Q: How can a nanobody grip a surface where aromatic and aliphatic side chains lie among charged and polar ones? It has to cover the greasy parts while finding partners for the polar groups it buries. The target here is a PqqD family protein from Flavobacterium, possibly one domain of it.

Target: MKFKITVPAGYQVKNYGNDNLDINVILENKEIFFATLFTTNNIKMLLERDESAFFWAHTMVILKDLKKETIKKFVQEAIDSESLEAIFYKIGNLGQTKGYPSKFEKITDFSNKSE

Starting nanobody: QVQLQESGGGSVQAGGSLTLSCAASGYTDSILSVGWFRQAPGKENEGVAAIRWGGPLTTYADSVKGRFTISRDNAKDTVYLRMNSLKPEDTAIYYCASKEYYNSNSGEYDYWGQGTQVTVSS

A model of the two together, with the target as the first chain:
């Protein structure tokens, strides 16, 4: 199934090895899914900053880095393994949410360009 | 729908501190994040700080880093903005706003409080 990845308006990853990033995965069937991607270094930094014994986040995924290649590979694996709904939070469909055109073909794919 | 009510505004001398509260009610399970914004007379609305409802993620405007701290108490559905080392240029109406998961990728917030005045005198 074809998919596109979007990120928050104006948001940019500054350190591929130490950051977190909200993504939407938009499927050709118009379904929209949400997750927050973290690197292990970012989780360690947040635990130390807060002096916390635990870390949690809604719909959290851990990647080795936040390069577009890594993100795209992960999302493709989740789709191919039919794991998308187990990993991501479904937030709605195109035409029902704000900030997107209602047609899949008009959505700009964050993952489609080299880093 | 989400309803937001700010409290804790007031007048303080420069160098002082205030803590603002933003109480959320209604369908709060849909909240992705809550932000604080401010609007001074003759100025555009600017973002001050934001916090994730589901996790420890926070962001701050450069002008308030090190002086302001955003936090939340999810048991009370309340977000706080602790403002230290206040300056006259911090004088503004402060608003809280929530962003829902449905709007996760836009730059817009979905629900807004009515605002609370903060006045910092020299």
């Amino acid at each position: 199934m074809k998919f596109k990845i979007t990120v928050p308006a104006g948001y940019q990853v500054k350190n591929y090895g130490n950051d977190n990033l909200d993504i939407n995965v938009i499927l050709e069937n118009k379904e929209i899914f949400f997750a927050t991607l973290f690197t292990t270094n970012n989780i360690k930094m947040l635990l130390e900053r807060d002096e916390s014994a635990f870390f949690w986040a809604h719909t959290m995924v851990i990647l080795k880095d936040l390069k577009k290649e890594t993100i795209k590979k992960f999302v493709q694996e989740a789709i191919d393994s039919e794991s998308l709904e187990a990993i991501f939070y479904k937030i709605g469909n195109l035409g029902q949410t704000k900030g997107y055109p209602s047609k899949f073909e008009k959505i700009t794919d964050f993952s489609n360009k080299s880093e | 729908q989400v309803q937001l009510q700010e409290s804790g505004g007031g007048s303080v001398q420069a160098g002082g501190s205030l803590t603002l509260s933003c109480a959320a009610s209604g369908y709060t399970d849909s909240i992705l994040s809550v932000g604080w914004f401010r609007q001074a007379p003759g100025k555009e609305n600017e973002g001050v700080a934001a916090i994730r409802w589901g996790g420890p993620l926070t962001t701050y405007a450069d002008s308030v880093k090190g002086r302001f701290t955003i936090s939340r108490d999810n048991a009370k559905d309340t977000v706080y903005l602790r403002m230290n080392s206040l300056k006259p240029e911090d004088t503004a109406i402060y608003y809280c706003a929530s962003k829902e998961y449905y709007n996760s990728n836009s730059g817009e917030y979905d629900y807004w409080g009515q605002g609370t005045q903060v006045t910092v005198s020299s």

A: All structures and outcomes here are computed predictions, with no binding measurements behind them. Numbering is sequential along each chain, not by an antibody scheme. The binder's CDR2 meets target D22, F38, L46, R49 and H58, its CDR1 touches target F34, and its CDR3 spreads from F34 toward target T6 and K98.

Q: Take S to D at position 30 in CDR1, where serine makes no steady target contact. What is the predicted consequence for binding?

A: Improvement. Binder D30 hydrogen-bonds to target Y89, and binder P56 gains contact with target W56. The carboxylate probably reaches a hydroxyl that serine cannot. This becomes the current lead.

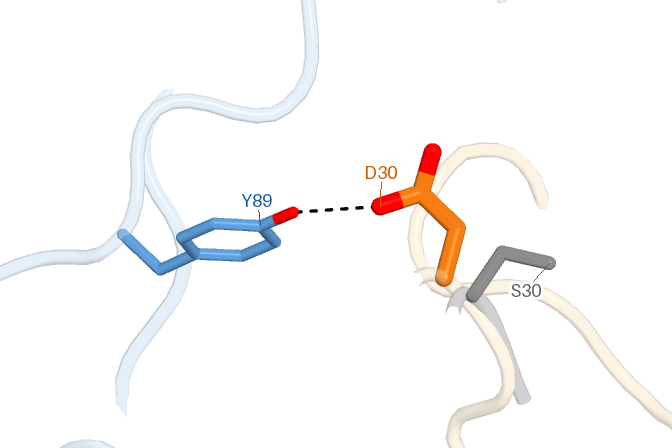
S to D at position 30 near target Y89, with the old side chain gray, the new one orange and target residues blue. Dashes in these pictures mark polar contacts in a single prediction; the description keeps to bonds found in a majority of the models.

Q: Try G to I at position 55 in CDR2, where glycine grazes target W56 and A57. Is predicted binding increased, decreased or unchanged?

A: Greatly decreased, with no reliable pose. A branched side chain may not fit, or the loop may need glycine's backbone freedom.

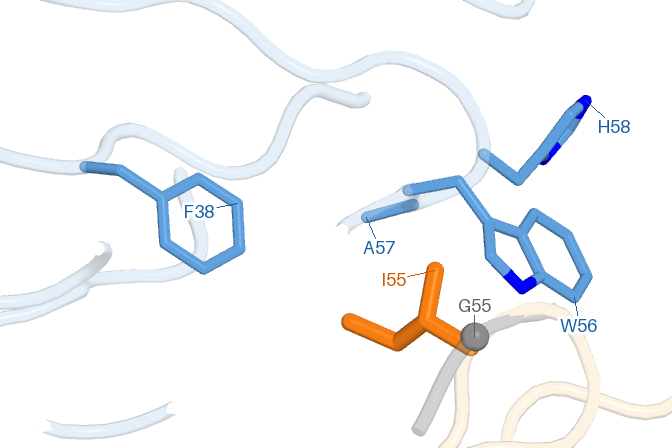
G to I at position 55, laid onto the earlier pose, with target F38, W56, A57 and H58.

Q: Next door is P to A at position 56. The proline rests against target F55 and W56. How does the variant compare with the current lead?

A: It is predicted to bind better. Alanine keeps the F55 contact and forms a backbone hydrogen bond with target W56, plausibly because it has the amide hydrogen proline lacks. Binder Y60 also settles against target R49, though D30 loses its bond to Y89. The substitution is carried forward.

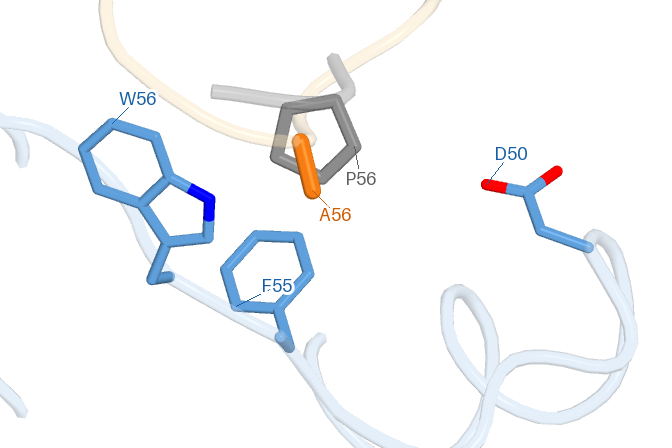
P to A at position 56, with target D50, F55 and W56.

Q: Binder L32 in CDR1 lies against target F34. Is the binder expected to be worse after L to G at position 32?

A: Yes, far worse, and no convincing complex emerges. Removing the side chain presumably uncovers F34 and loosens the loop.

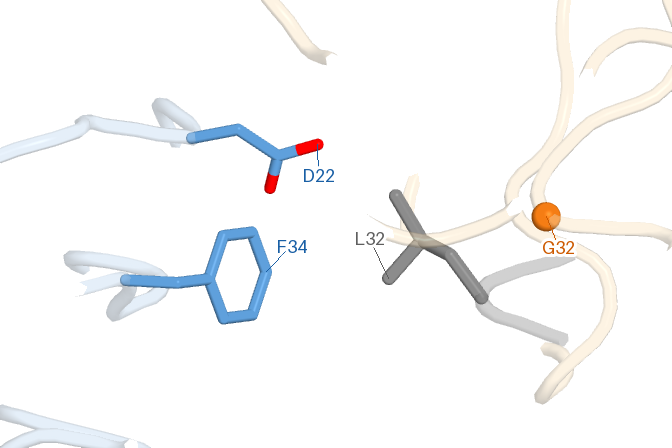
L to G at position 32, with target D22 and F34.

Q: What happens to binding with L to F at position 32, at that same F34 contact?

A: It likely drops steeply. The ring still touches F34, but binder N105 loses its hydrogen bond to target Y100, and binder D110 its salt bridge to target K98. Extra bulk may displace CDR3, so leucine seems to be the fitting size.

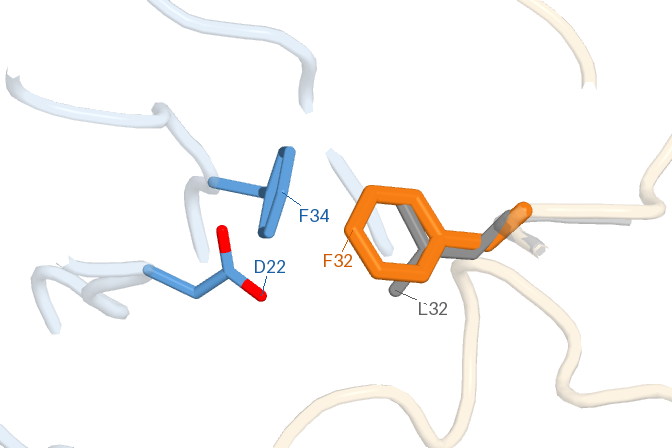
L to F at position 32, with target D22 and F34.

Q: Binder Y101 in CDR3 sits among target F34, H58, Y89 and I91, hydrogen-bonding to H58. Would I regret ordering Y to W at position 101?

A: Probably, as predicted binding gets worse. Tryptophan touches all four but loses the hydrogen bond. Binder N103 gains contact with target K98, and N105 a bond to the target V7 backbone, apparently without making up for it.

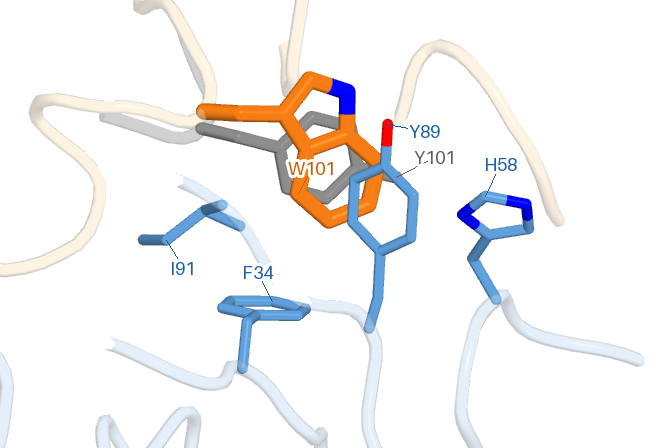
Y to W at position 101, with target F34, H58, Y89 and I91.

Q: Binder L57 nestles against target N20, F38, L46 and F55. What is the forecast for L to F at position 57?

A: Decline, and a large one. The ring keeps only F38 and F55, and the pose shifts, breaking contacts from binder Y60, S104 and N105. The hollow seems poorly shaped for a rigid ring.

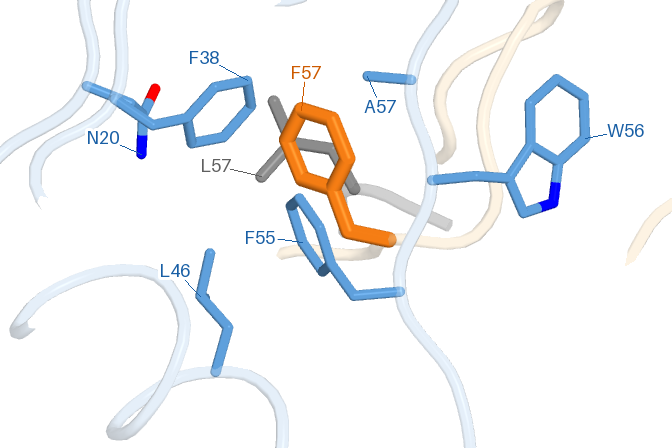
L to F at position 57, with target N20, F38, L46 and F55.

Q: How would you classify the predicted effect of Y to I at position 101, replacing the tyrosine that bonds to target H58?

A: Binding is decreased. Isoleucine still meets target F34, Y89 and I91 but loses H58 altogether. Both replacements lack the hydrogen bond, which suggests that tyrosine's hydroxyl matters.

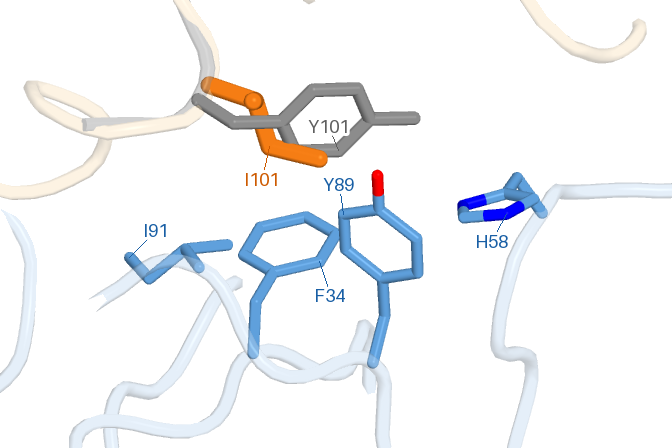
Y to I at position 101, with target F34, H58, Y89 and I91.

Q: Binder S104 hydrogen-bonds to target N24 and touches F34. How does S to F at position 104 compare with the current lead?

A: It is predicted to bind much worse. The ring contacts target V7, P8, D22, I23, N24 and F34, but the hydrogen bond goes, and binder N105 loses its packing against target T6, V7 and P8. The ring probably crowds out its neighbor.

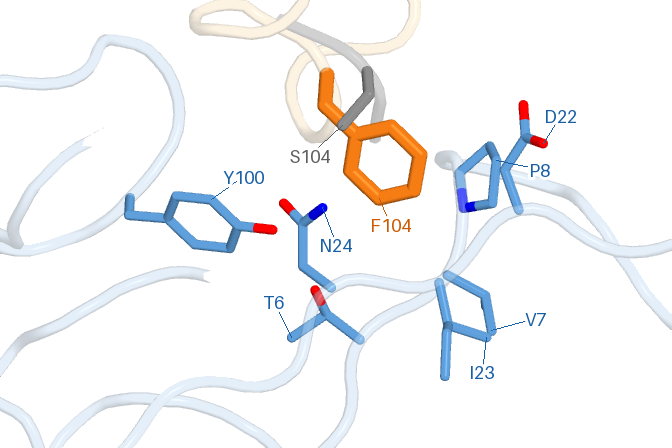
S to F at position 104, with target T6, V7, P8, D22, I23 and N24.

Q: Binder R52 forms a salt bridge with target D22 and a hydrogen bond with T36. Is the modelled binder worse after R to Y at position 52?

A: Yes, much worse, with no trustworthy pose. Tyrosine cannot supply the positive charge, so D22 would probably be left without a partner.

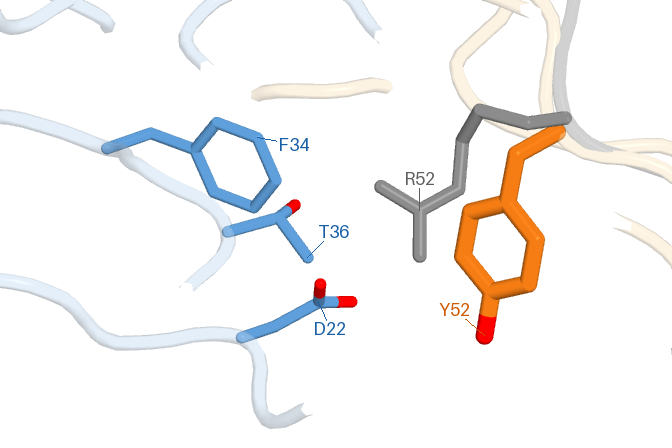
R to Y at position 52, laid onto the earlier pose, with target D22, F34 and T36.

Q: Binder G54 makes a backbone hydrogen bond with target H58. What happens with G to I at position 54?

A: Binding likely stays put. Isoleucine leans on target W56 and H58 but gives up the backbone bond, so gain and loss may cancel. The current lead stands.

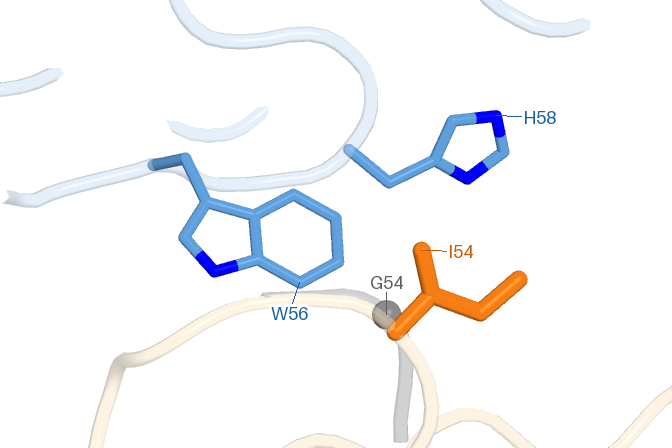
G to I at position 54, with target W56 and H58.

Q: Would I regret L to A at position 57, at the contact with target N20, F38, L46 and F55?

A: Probably. Predicted binding is far weaker, and the binder finds no dependable placement. A methyl group presumably leaves this largely hydrophobic hollow unfilled.

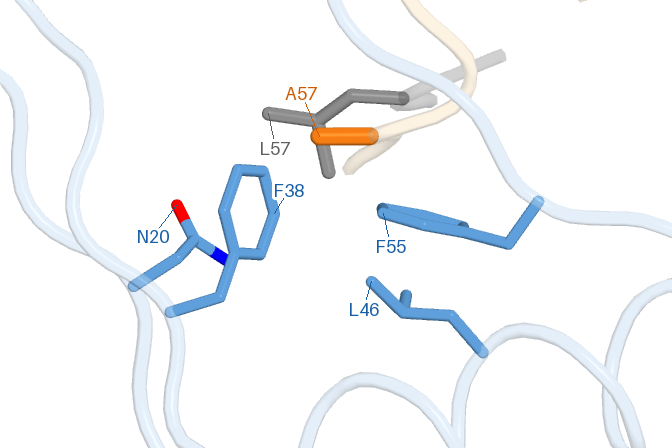
L to A at position 57, with target N20, F38, L46 and F55.

Q: Binder S106 only brushes target A9. What is predicted for S to Q at position 106?

A: Decline, by a wide margin. Glutamine merely skims target A9 and G99, while binder N105 loses its packing against target T6, V7 and P8. As at position 104, a larger neighbor may unseat N105.

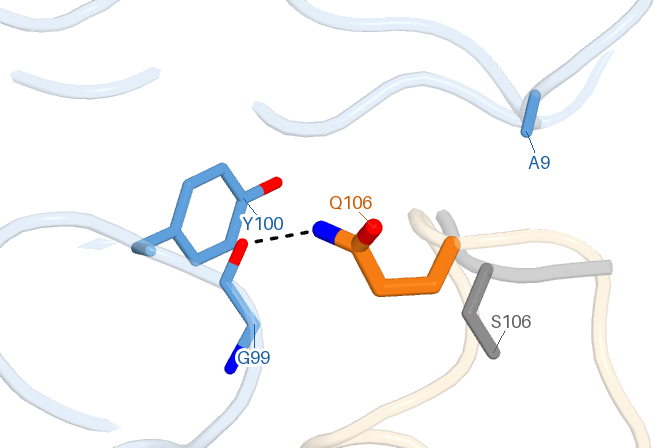
S to Q at position 106, with target A9, G99 and Y100.

Q: Classify the predicted effect of G to Y at position 55, the glycine just touching target W56 and A57.

A: Binding is sharply decreased. Tyrosine presses on A57, but the flanking backbone bonds, binder G54 to target H58 and binder A56 to target W56, both break. Binder Y60 also leaves target R49. The side chain seems to pry the loop away.

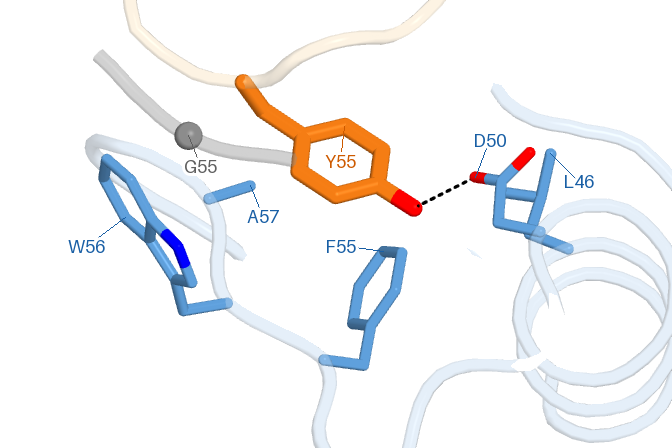
G to Y at position 55, with target L46, D50, F55, W56 and A57.

Q: How does G to K at position 54, the glycine whose backbone bonds to target H58, compare with the current lead?

A: It is predicted to bind better. Lysine lies against target W56 and H58 while keeping the backbone bond, and binder T58 gains a hydrogen bond to target D50. Unlike isoleucine, its unbranched chain may add packing without disturbing the backbone. No salt bridge appears for it. This is now the current lead.

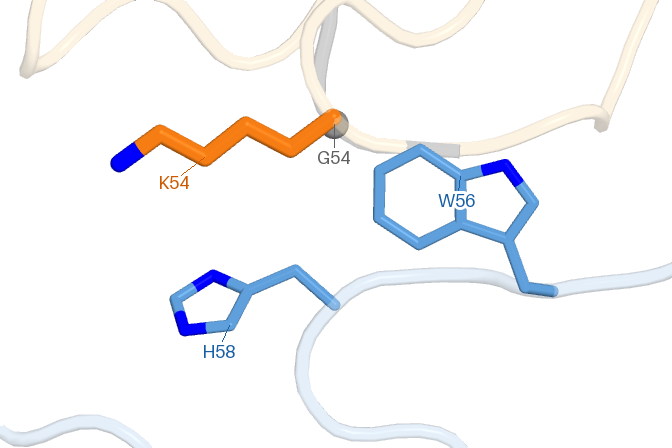
G to K at position 54, with target W56 and H58.

Q: With that lysine in place, binder G55 still skims target W56 and A57. Is the binder expected to be worse after G to F at position 55?

A: Yes, far worse. The ring reaches target T36 and A57, but binder K54 loses target W56, Y60 loses target R49, and Y101 loses its bond to target H58. Again, there seems to be too little room.

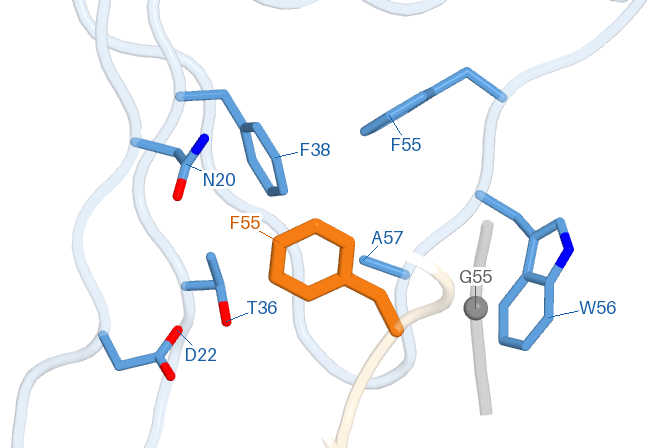
G to F at position 55, with target T36, F38, W56 and A57.

Q: Binder Y102 has only glancing contact with target I91, K98 and Y100. What happens with Y to A at position 102?

A: Binding likely holds about level. Alanine grazes target I91, T97 and K98, while binder N105 trades contacts with target T6 and N24 for a bond to the target G99 backbone. The ring apparently contributes little, but the substitution is not kept.

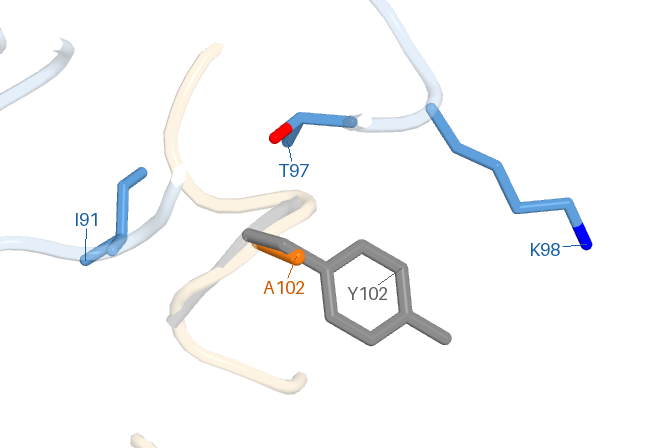
Y to A at position 102, with target I91, T97 and K98.

Q: Would I regret G to W at position 55, beside target W56 and A57?

A: Probably. Predicted binding falls heavily, and no credible pose remains. This fits a tight spot or a turn that needs glycine, though only bulky replacements have been tried.

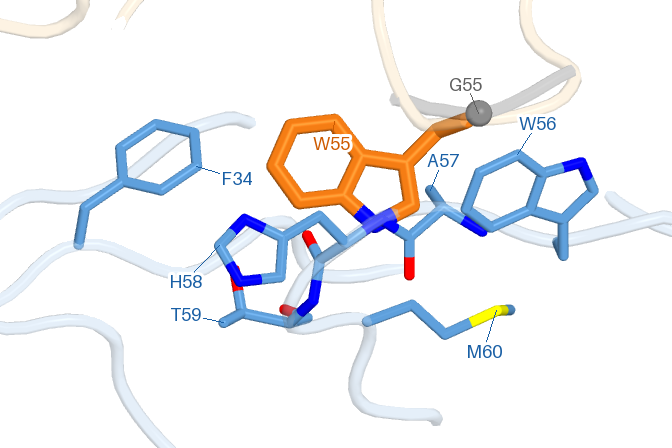
G to W at position 55, laid onto the earlier pose, with target W56, A57 and H58.

Q: And the prediction for L to M at position 57, amid target N20, F38, L46 and F55?

A: Decline, though milder than with alanine or phenylalanine. Methionine keeps N20, F38 and F55 but misses L46, and binder N105 loses packing against target N24. Leucine's branched shape seems to fill the hollow best.

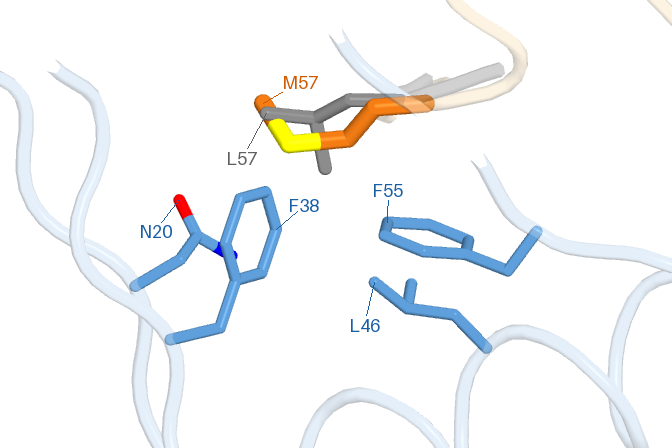
L to M at position 57, with target N20, F38, L46 and F55.

Q: Which design comes out best overall?

A: The one combining S to D at position 30, P to A at position 56 and G to K at position 54. It is predicted to bind far better than the start, with a confidently modelled interface in which binder D30 again bonds to target Y89.

Final nanobody: QVQLQESGGGSVQAGGSLTLSCAASGYTDDILSVGWFRQAPGKENEGVAAIRWKGALTTYADSVKGRFTISRDNAKDTVYLRMNSLKPEDTAIYYCASKEYYNSNSGEYDYWGQGTQVTVSS

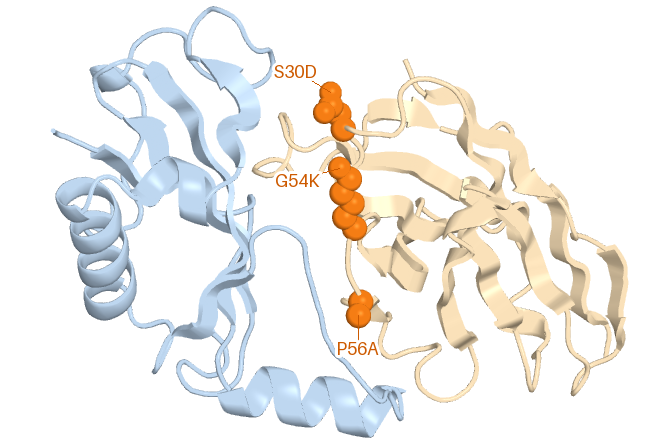
The final complex, with the target pale blue, the binder pale orange and the side chains that differ from the start as orange spheres.

Q: So what does this target want from a binder?

A: The predictions favor closely sized hydrophobic side chains: leucine at binder position 32 against target F34, and leucine at 57 against target F38, L46 and F55. They favor specific polar partners too: arginine at 52 for target D22, tyrosine at 101 for target H58, and aspartate at 30 near target Y89.

In CDR2, they favor backbone hydrogen bonds to target W56 and H58, with lysine at binder position 54, glycine at 55 and alanine at 56. In CDR3, small serines at 104 and 106 appear to let binder N105 sit against the target stretch from T6 to A9, while position 102 tolerates alanine.

They argue against bulk at 55, 104 or 106, against shrinking or enlarging either leucine, and against giving up a salt bridge or hydrogen bond just to add hydrophobic surface.